User: The target is a flavodoxin-like domain-containing protein from Lactobacillaceae.

Target sequence: MTSKTLVVYYSWSGTTKRAAQVIAAQAGADLVELTVAENTFPREMNATFETAQRQMATGNLPALTNSLPDLGQYTTLLVGGPVWGAKVATPVRRFLQQLTDYAGVVAPFYTDAGTPGDYQRDFAGLVSGPLVRTGLEAQPTLSPEQVTAWLAEIKN

Starting minibinder, 69 residues: SLEEELRELERILRESDLDPEQFLDLFMQGSIALGELAREVGEERIAEEVREFERSASEAMEEVFGEPM

The two are predicted to dock like this:
């Protein structure tokens, strides 16, 4: 089986999307955006916060509307999203909840303001089965060199 | 402590060049911390903390989006 990488991400306003594009280019990876129904997260801050809080409190995570390729062809999943309240954002949480019987390596990447909190631990707790590698904190100044170093680290 | 957490979040809000996703995360973290503090000491005892966080968030919102909250 040849090594193949998929980058999967959710982006609320485009920050994570930009990071995902850099990572996918450096990894030679396929790229998939996780999507939710229109208006699930309105651009008004209080509305988005209240929605995310309700989703977390009730466990009713948002349904994903995107298609996915057969994950069995990938030896590595790089899973990205924004940090929301120091935790994994709810669309990414929904994806991880559905990620069962995956045998490859999983590593997170996340966009934040330098306060990721428990993101790595929260992420690892949502993945059953596969070994979760150390994630990448993707700052706005993310460089190809940082990505290359990270990719080398998670392959070992 | 929760008060120390709030002060750090307020500092980041004041000092950072934030994009909208970063601002949303800090807003959520502060709102959660205020809720936890209210549960510990009572809602009536945290009015100052609420005002301070709301001021910091409003100022940052204006810088990020060009308008106040």
């Amino acid at each position: 089986m040849t090594s193949k990488t998929l980058v999967v991400y959710y982006s609320w306003s485009g920050t994570t999307k930009r990071a995902a594009q850099v990572i996918a280019a450096q990894a030679g990876a396929d790229l998939v955006e996780l999507t939710v129904a229109e208006n699930t997260f309105p651009r008004e801050m209080n509305a988005t916060f209240e929605t995310a809080q309700r989703q977390m409190a009730t466990g009713n995570l948002p349904a994903l509307t995107n298609s996915l390729p057969d994950l069995g062809q990938y030896t590595t999943l790089l899973v990205g999203g924004p940090v929301w309240g120091a935790k994994v954002a709810t669309p990414v949480r929904r994806f991880l909840q559905q990620l069962t019987d995956y045998a490859g390596v999983v590593a997170p990447f996340y966009t934040d303001a330098g306060t990721p909190g428990d993101y790595q631990r929260d992420f690892a707790g949502l993945v059953s089965g596969p070994l979760v590698r150390t994630g990448l904190e993707a700052q706005p100044t993310l460089s190809p060199e940082q990505v290359t170093a990270w990719l080398a680290e998670i392959k070992n | 402590s929760l008060e120390e957490e709030l002060r750090e979040l307020e500092r980041i809000l004041r000092e950072s060049d934030l994009d909208p996703e970063q601002f949303l995360d800090l807003f959520m973290q502060g709102s959660i911390a205020l809720g936890e503090l209210a549960r510990e000491v009572g809602e009536e005892r945290i009015a100052e903390e609420v005002r301070e966080f709301e001021r910091s968030a409003s100022e940052a919102m204006e810088e990020v989006f060009g308008e106040p909250m």

Where do they meet?

Reply: The binder's second helix lies across the target's loop around Trp12, a helix bearing Met45 and Phe49, the stretch from Val83 to Ala86, and a loop from Asp112 to Thr115. Every structure and every effect on binding described here is computed, not measured.

User: What does Glu21Lys do in the binder?

Reply: It makes binding far less likely, by the model. Glu21, early in the second helix, hydrogen-bonds to the target's Ser11, Thr16 and nearby loop backbone. The lysine design has no reliable pose, probably because a positive side chain suits this cluster of hydrogen-bond donors poorly.

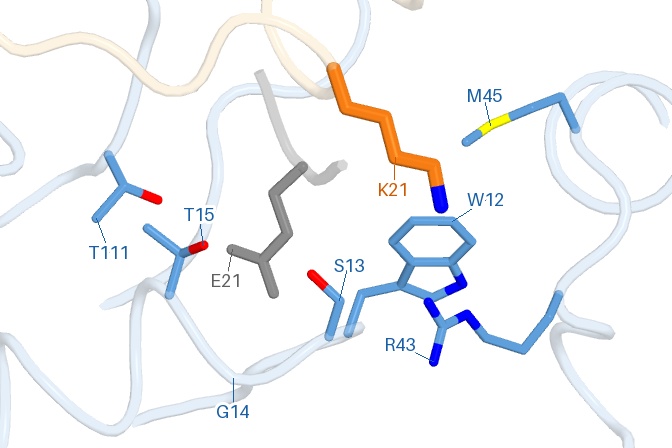
Glu21Lys on the earlier design's pose, with the old side chain gray, the new one orange, and target residues including Trp12, Ser13 and Thr15 blue. In every panel, a dashed line is a polar contact in that particular model; a bond that most other predictions lack is treated as absent in the text.

User: What about Glu21Arg, Leu24Phe and Gln29His together?

Reply: This design is also far less likely to bind than the start, and the model cannot place it with confidence. Besides Glu21, it replaces Leu24, which rests against the target's Trp12, Met45, Thr48 and Trp84, and Gln29, which hydrogen-bonds to target Thr115. Their effects cannot be separated.

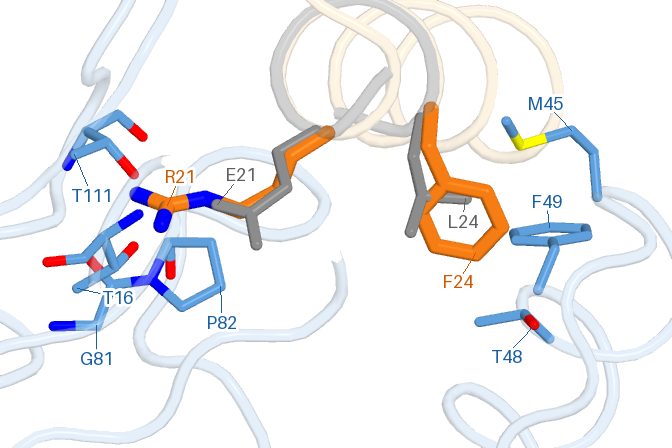
Glu21Arg and Leu24Phe on the earlier pose, near target Thr16, Met45 and Phe49.

User: And Ser31Asn?

Reply: The model finds it more likely to bind, making it the best design so far. Both side chains touch the target's Phe49 from the second helix. The larger amide may fit the ring better, though the contacts show no clear cause.

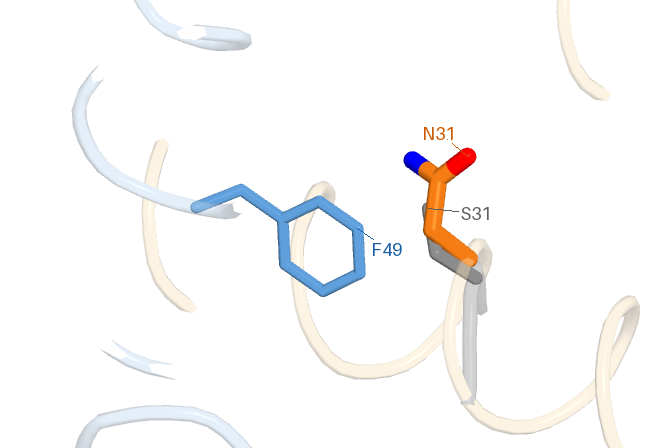
Ser31Asn beside target Phe49.

User: With Asn31 kept, how do Asp19Thr, Leu26Asn and Phe27Ser fare?

Reply: Predicted binding becomes far less likely, with no dependable pose. Asp19, in the loop before the second helix, hydrogen-bonds to target Thr15. Leu26 meets the target's Ala113 and Thr115, and Phe27 its Met45 and Phe49. Trading two hydrophobic side chains for small polar ones may remove useful packing.

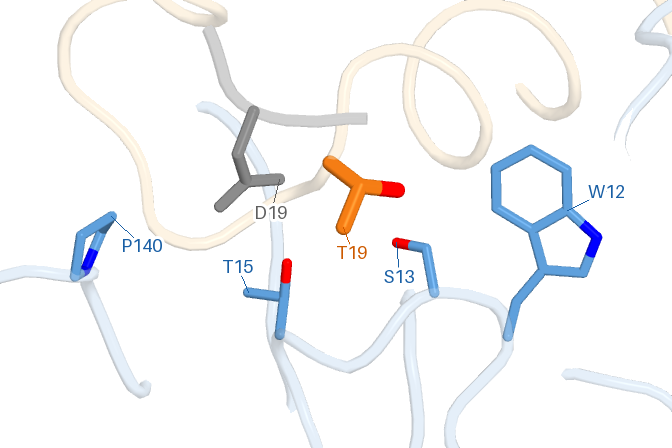
Asp19Thr on the earlier pose, near target Ser13 and Thr15.

User: What happens with Glu21Tyr?

Reply: By the model, it is far less likely to bind than the best design so far. No convincing placement emerges. A bulky ring presumably cannot reproduce the carboxylate's hydrogen bonds to the target's Ser11, Thr16 and Thr111.

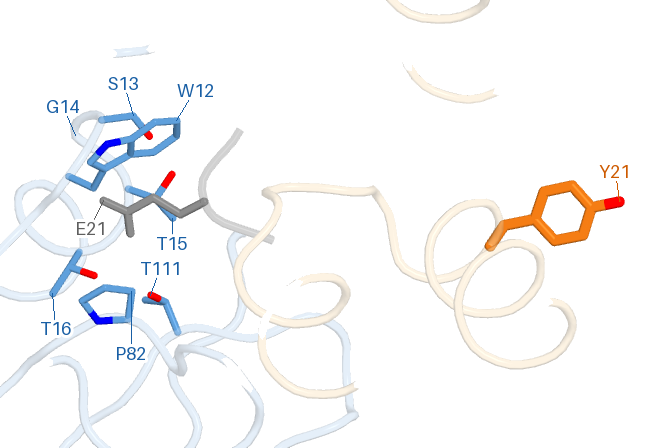
Glu21Tyr on the earlier pose, near target Trp12, Thr16 and Thr111.

User: And Glu21Asp?

Reply: This one is more likely to bind, by the model, and is carried forward with Asn31. The shorter acid gives up bonds to the target's Ser11, Thr16 and Thr111, bonds to its Ser13 and Trp84, and touches its Trp12 and Pro82. Binder Pro20 now meets target Trp12 and Ser13, suggesting that aspartate keeps the charge while letting the helix tip settle closer.

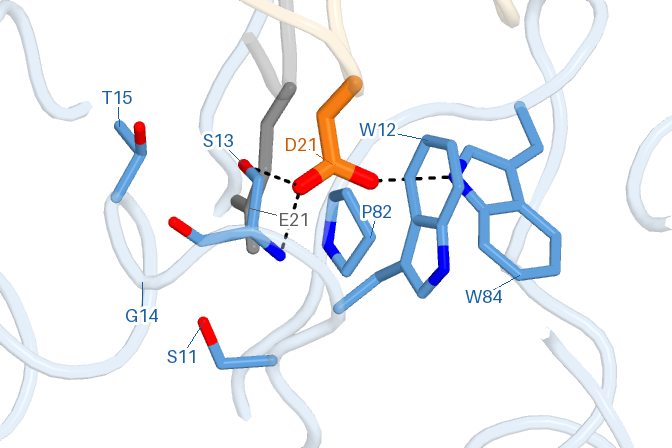
Glu21Asp among target Trp12, Ser13, Pro82 and Trp84.

User: What does Gln29Asn do?

Reply: It leaves the design far less likely to bind in the prediction, and without a trustworthy pose. Gln29 lies against the target's Gly85 and Ala86 and hydrogen-bonds to the backbone of its Thr115. Asparagine keeps the amide but may be too short to reach.

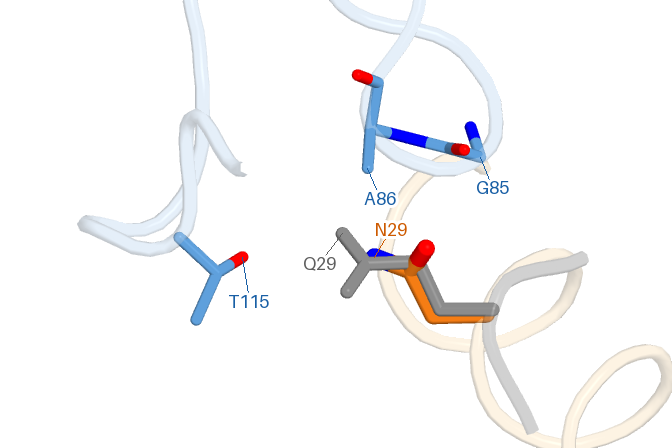
Gln29Asn near target Gly85, Ala86 and Thr115.

User: How about Phe23Ala, Asp25Met and Asn31Val?

Reply: The model rates binding far less likely and settles on no pose. Phe23 and Asn31 touch target Met45 and Phe49 respectively, while Asp25 hydrogen-bonds to the backbone of target Gly85 and Ala86. Methionine is a poor substitute for that acceptor, but any of the three mutations could contribute.

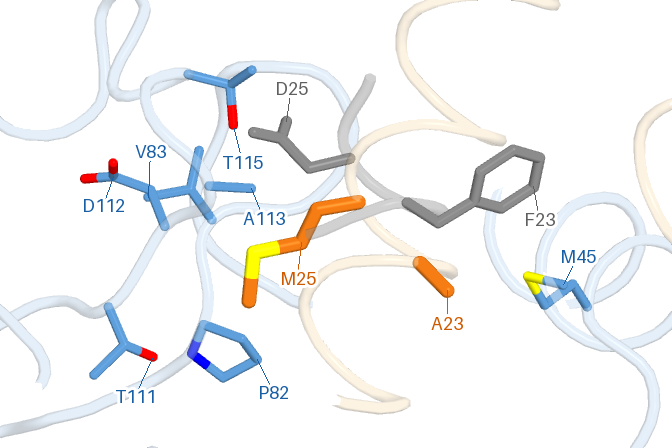
Asp25Met and Phe23Ala near target Met45, Val83 and Thr115.

User: What comes of Gln22Arg?

Reply: Binding is far less likely, by the model. Arginine keeps glutamine's contacts with the target's Asp112 and Ala113 and reaches on to its Ala138 backbone and Pro140. Elsewhere, however, binder Asp21 loses its bond to target Trp84, and binder Pro20 leaves target Trp12. The longer side chain may shift the helix, so added contacts need not help.

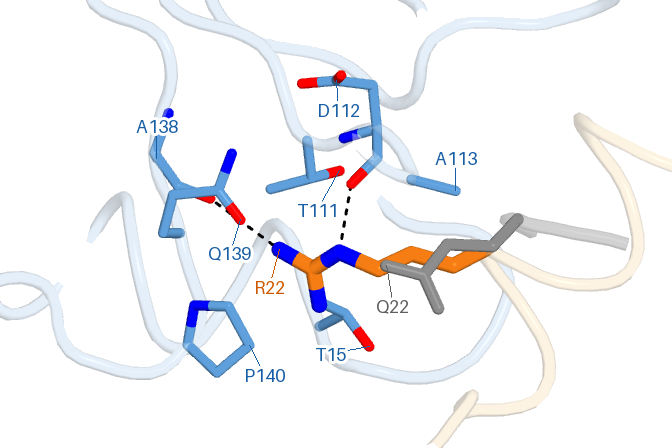
Gln22Arg near target Asp112, Ala113, Ala138 and Pro140.

User: And Asp19Gln, Asn31Tyr and Phe65Leu?

Reply: Together they make predicted binding far less likely. Gln19 only grazes target Thr15, losing aspartate's hydrogen bond. Tyr31 still meets target Phe49, while Leu65, in the third helix, keeps target Met45 but loses Trp12. The bond from binder Asp21 to target Trp84 also disappears, though no single mutation can be blamed.

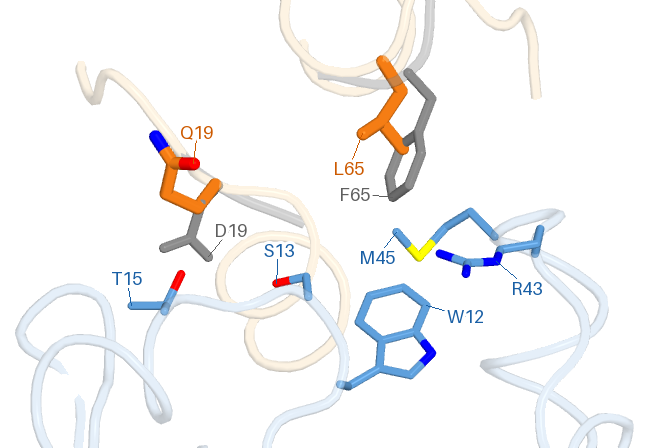
Phe65Leu and Asp19Gln near target Trp12, Thr15 and Met45.

User: What about Pro20Tyr, Phe27Tyr and Met61Tyr?

Reply: This design is far more likely to bind, by the model, and all three mutations join the best design so far. At the start of the second helix, Tyr20 spans the target's Trp12, Arg43 and Met45, where proline meets Trp12 and Ser13. Tyr27 keeps target Phe49 but leaves Met45, which Tyr61 still touches from the third helix. Binder Asp19 and Asp21 gain hydrogen bonds to the target's Trp12 loop, while binder Phe65 loses its contacts. The broader packing at position 20 is a plausible cause, but the credit belongs to the set.

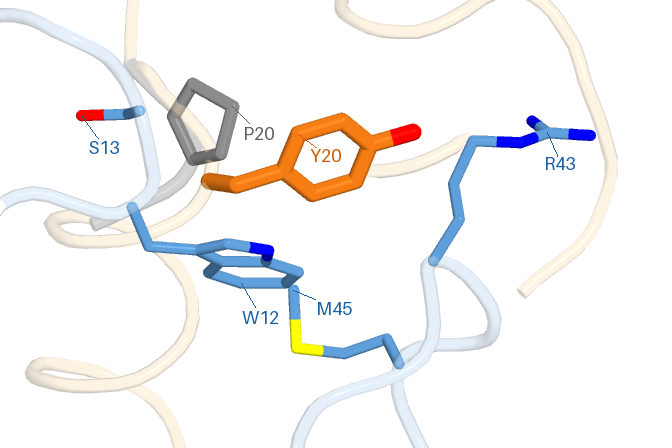
Pro20Tyr beside target Trp12, Arg43 and Met45.

User: From there, what do Asp19Thr, Asp25Leu and Tyr27Val do?

Reply: They make binding far less likely in the model, which finds no firm placement. Asp19 bonds to target Ser13 and Thr15, Asp25 to the backbone of target Gly85 and Ala86, and Tyr27 covers target Phe49. Leucine's side chain cannot hydrogen-bond and valine offers less surface than a ring, so several losses may add up.

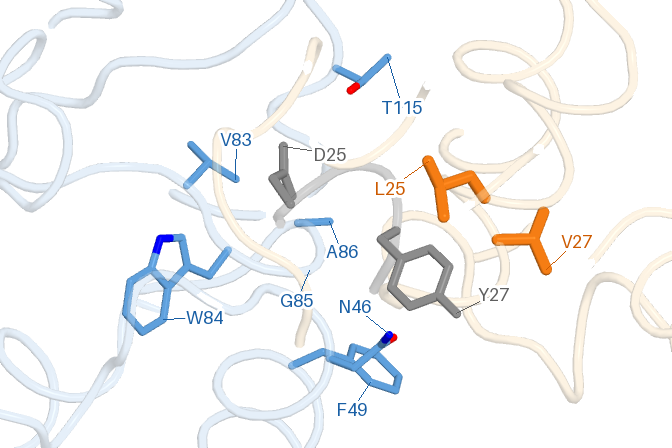
Asp25Leu and Tyr27Val on the earlier pose, near target Phe49, Gly85 and Ala86.

User: How does Tyr20Lys fare?

Reply: It is predicted to be far less likely to bind, and its pose is uncertain. Lysine removes the ring lying against the target's Trp12 and Met45, and its positive charge may be repelled by target Arg43.

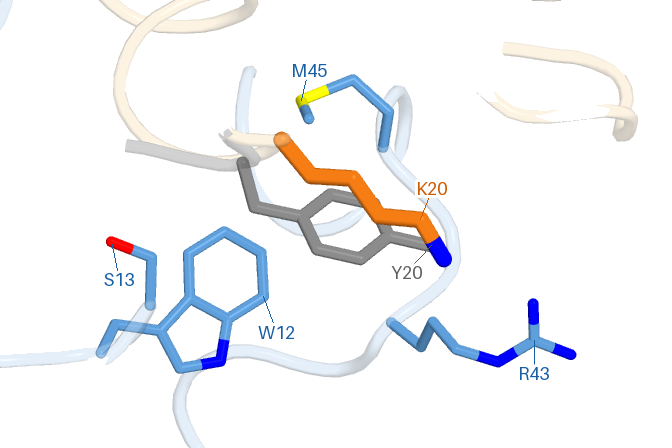
Tyr20Lys on the earlier pose, near target Trp12, Arg43 and Met45.

User: And Asp25Phe?

Reply: The modelled chance of binding falls steeply, with no reliable pose. Asp25 tucks against the target's Val83 and Trp84 while bonding to the backbone just beyond them. Phenylalanine cannot make those bonds and is probably too large for the space.

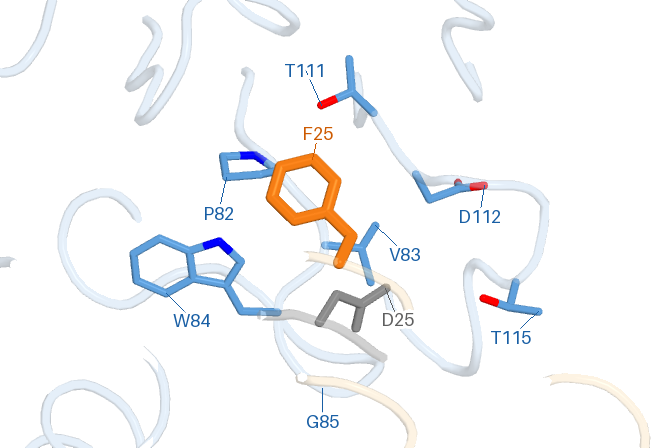
Asp25Phe near target Val83, Trp84 and Gly85.

User: What does Tyr20Glu do?

Reply: By the model, it is less likely to bind than the best design so far. Glutamate touches target Trp12 but loses Arg43 and Met45, and binder Asp19 and Asp21 give up some bonding to the Trp12 loop. The drop is smaller than with lysine, perhaps because an acid is better tolerated near target Arg43.

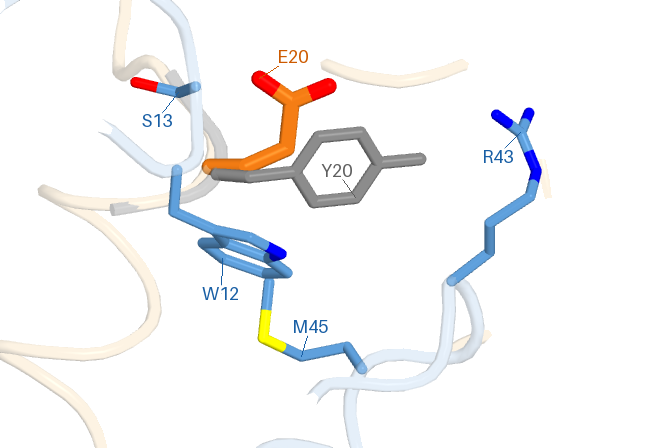
Tyr20Glu near target Trp12, Arg43 and Met45.

User: What about Gln29Ser?

Reply: Binding becomes far less likely, and the model cannot position the binder with confidence. Gln29 here bonds to both the side chain and backbone of target Thr115. Serine, like asparagine, is polar but shorter, which suggests that reach matters.

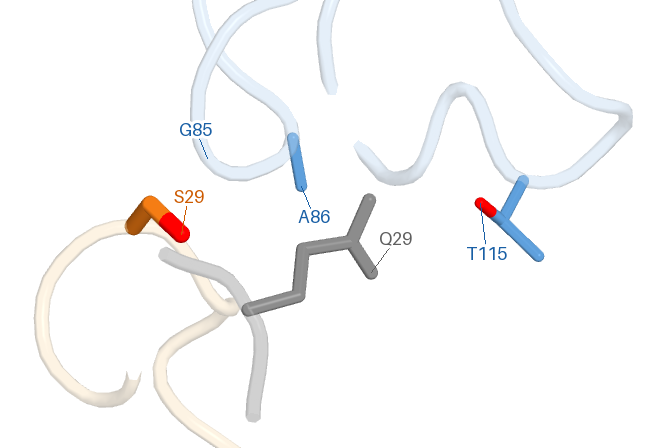
Gln29Ser on the earlier pose, near target Gly85, Ala86 and Thr115.

User: And Asp21Leu, Phe23Leu and Met28His?

Reply: That combination is far less likely to bind, by the model, and has no settled pose. It removes Asp21's hydrogen-bonding group and Phe23's ring beside target Met45. It also puts a polar ring where flexible Met28 fits among the target's Phe49, Ala52, Met56 and Trp84. Each could hurt.

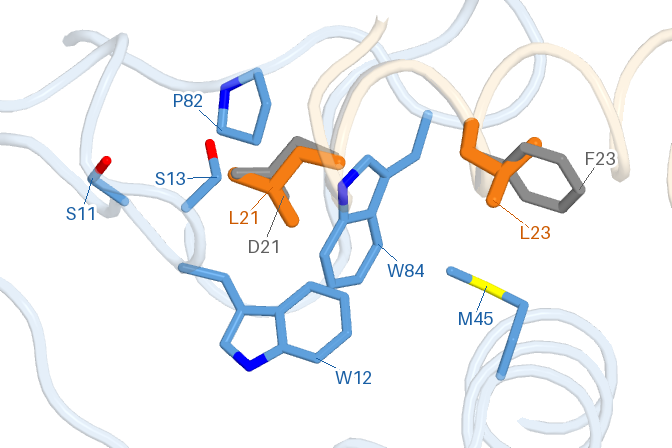
Asp21Leu and Phe23Leu on the earlier pose, near target Ser13, Met45 and Trp84.

User: What happens with Tyr61Asn, Glu67Lys and Met69Phe?

Reply: The prediction makes binding far less likely and gives no dependable placement. Tyr61 and the terminal Met69 both touch target Met45, whereas Glu67, in the binder's tail, has no steady target partner. Disturbed packing around Met45 is one possibility, but these mutations are not tested separately.

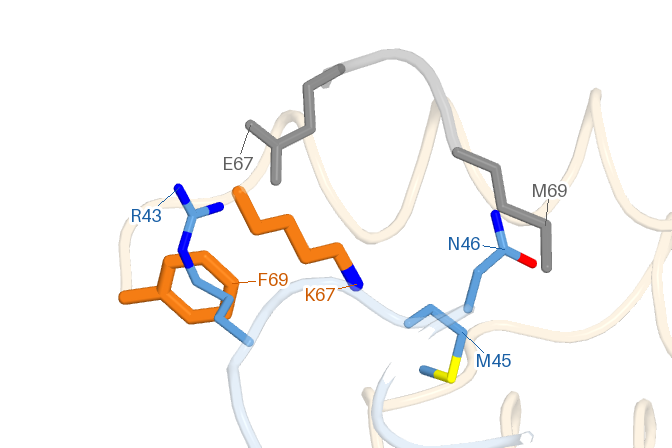
Met69Phe and Glu67Lys on the earlier pose, near target Arg43, Met45 and Asn46.

User: How about Gln29Glu, Glu49Arg and Met69Ala?

Reply: The model judges this design far less likely to bind. Glu29 keeps the bond to target Thr115's side chain but loses the one to its backbone, possibly because a carboxylate lacks the amide's donor. Ala69 only brushes target Glu44 and Met45, and the bond to target Asn46 is gone. Binder position 49, in the third helix, makes no steady target contact either way. Each mutation's share is unknown.

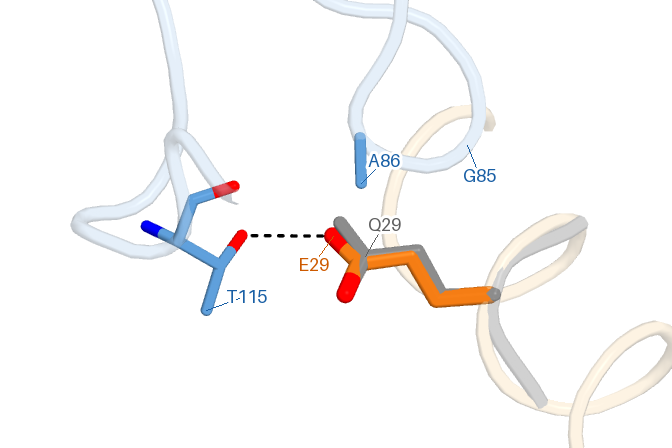
Gln29Glu near target Gly85, Ala86 and Thr115.

User: Which design is best overall?

Reply: The one carrying Pro20Tyr, Glu21Asp, Phe27Tyr, Ser31Asn and Met61Tyr, which the model finds far more likely to bind than the start.

Its sequence: SLEEELRELERILRESDLDYDQFLDLYMQGNIALGELAREVGEERIAEEVREFERSASEAYEEVFGEPM

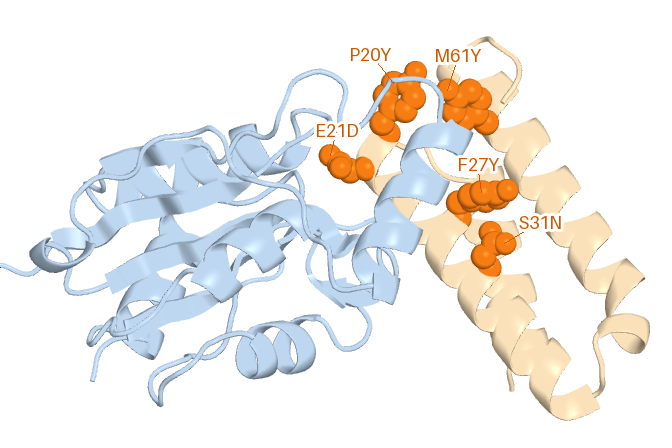
The whole final complex, with the target pale blue, the binder pale orange, and side chains that differ from the start as orange spheres.

User: What does this target want from a binder?

Reply: The predictions favor a helix with closely fitted polar side chains. Binder position 21 wants an acid, preferably aspartate, at the target's Trp12 loop and Trp84. Position 25 favors aspartate against the backbone of target Gly85 and Ala86. Glutamine suits position 29, reaching target Thr115, and position 22, beside target Asp112.

Around these, the predictions favor tyrosine at 20, across the target's Trp12, Arg43 and Met45, and asparagine over serine at 31. The binder's Phe23, Leu24, Tyr27, Met28, Tyr61 and Met69 cover the target's hydrophobic Met45, Phe49 and Trp84, and binder Asp19 adds hydrogen bonds, though these positions are tested only in combinations.

The predictions argue against positive charge at 20, 21 or 22, an acid at 20, bulky or hydrophobic replacements for the acids at 21 and 25, and a shorter side chain at 29.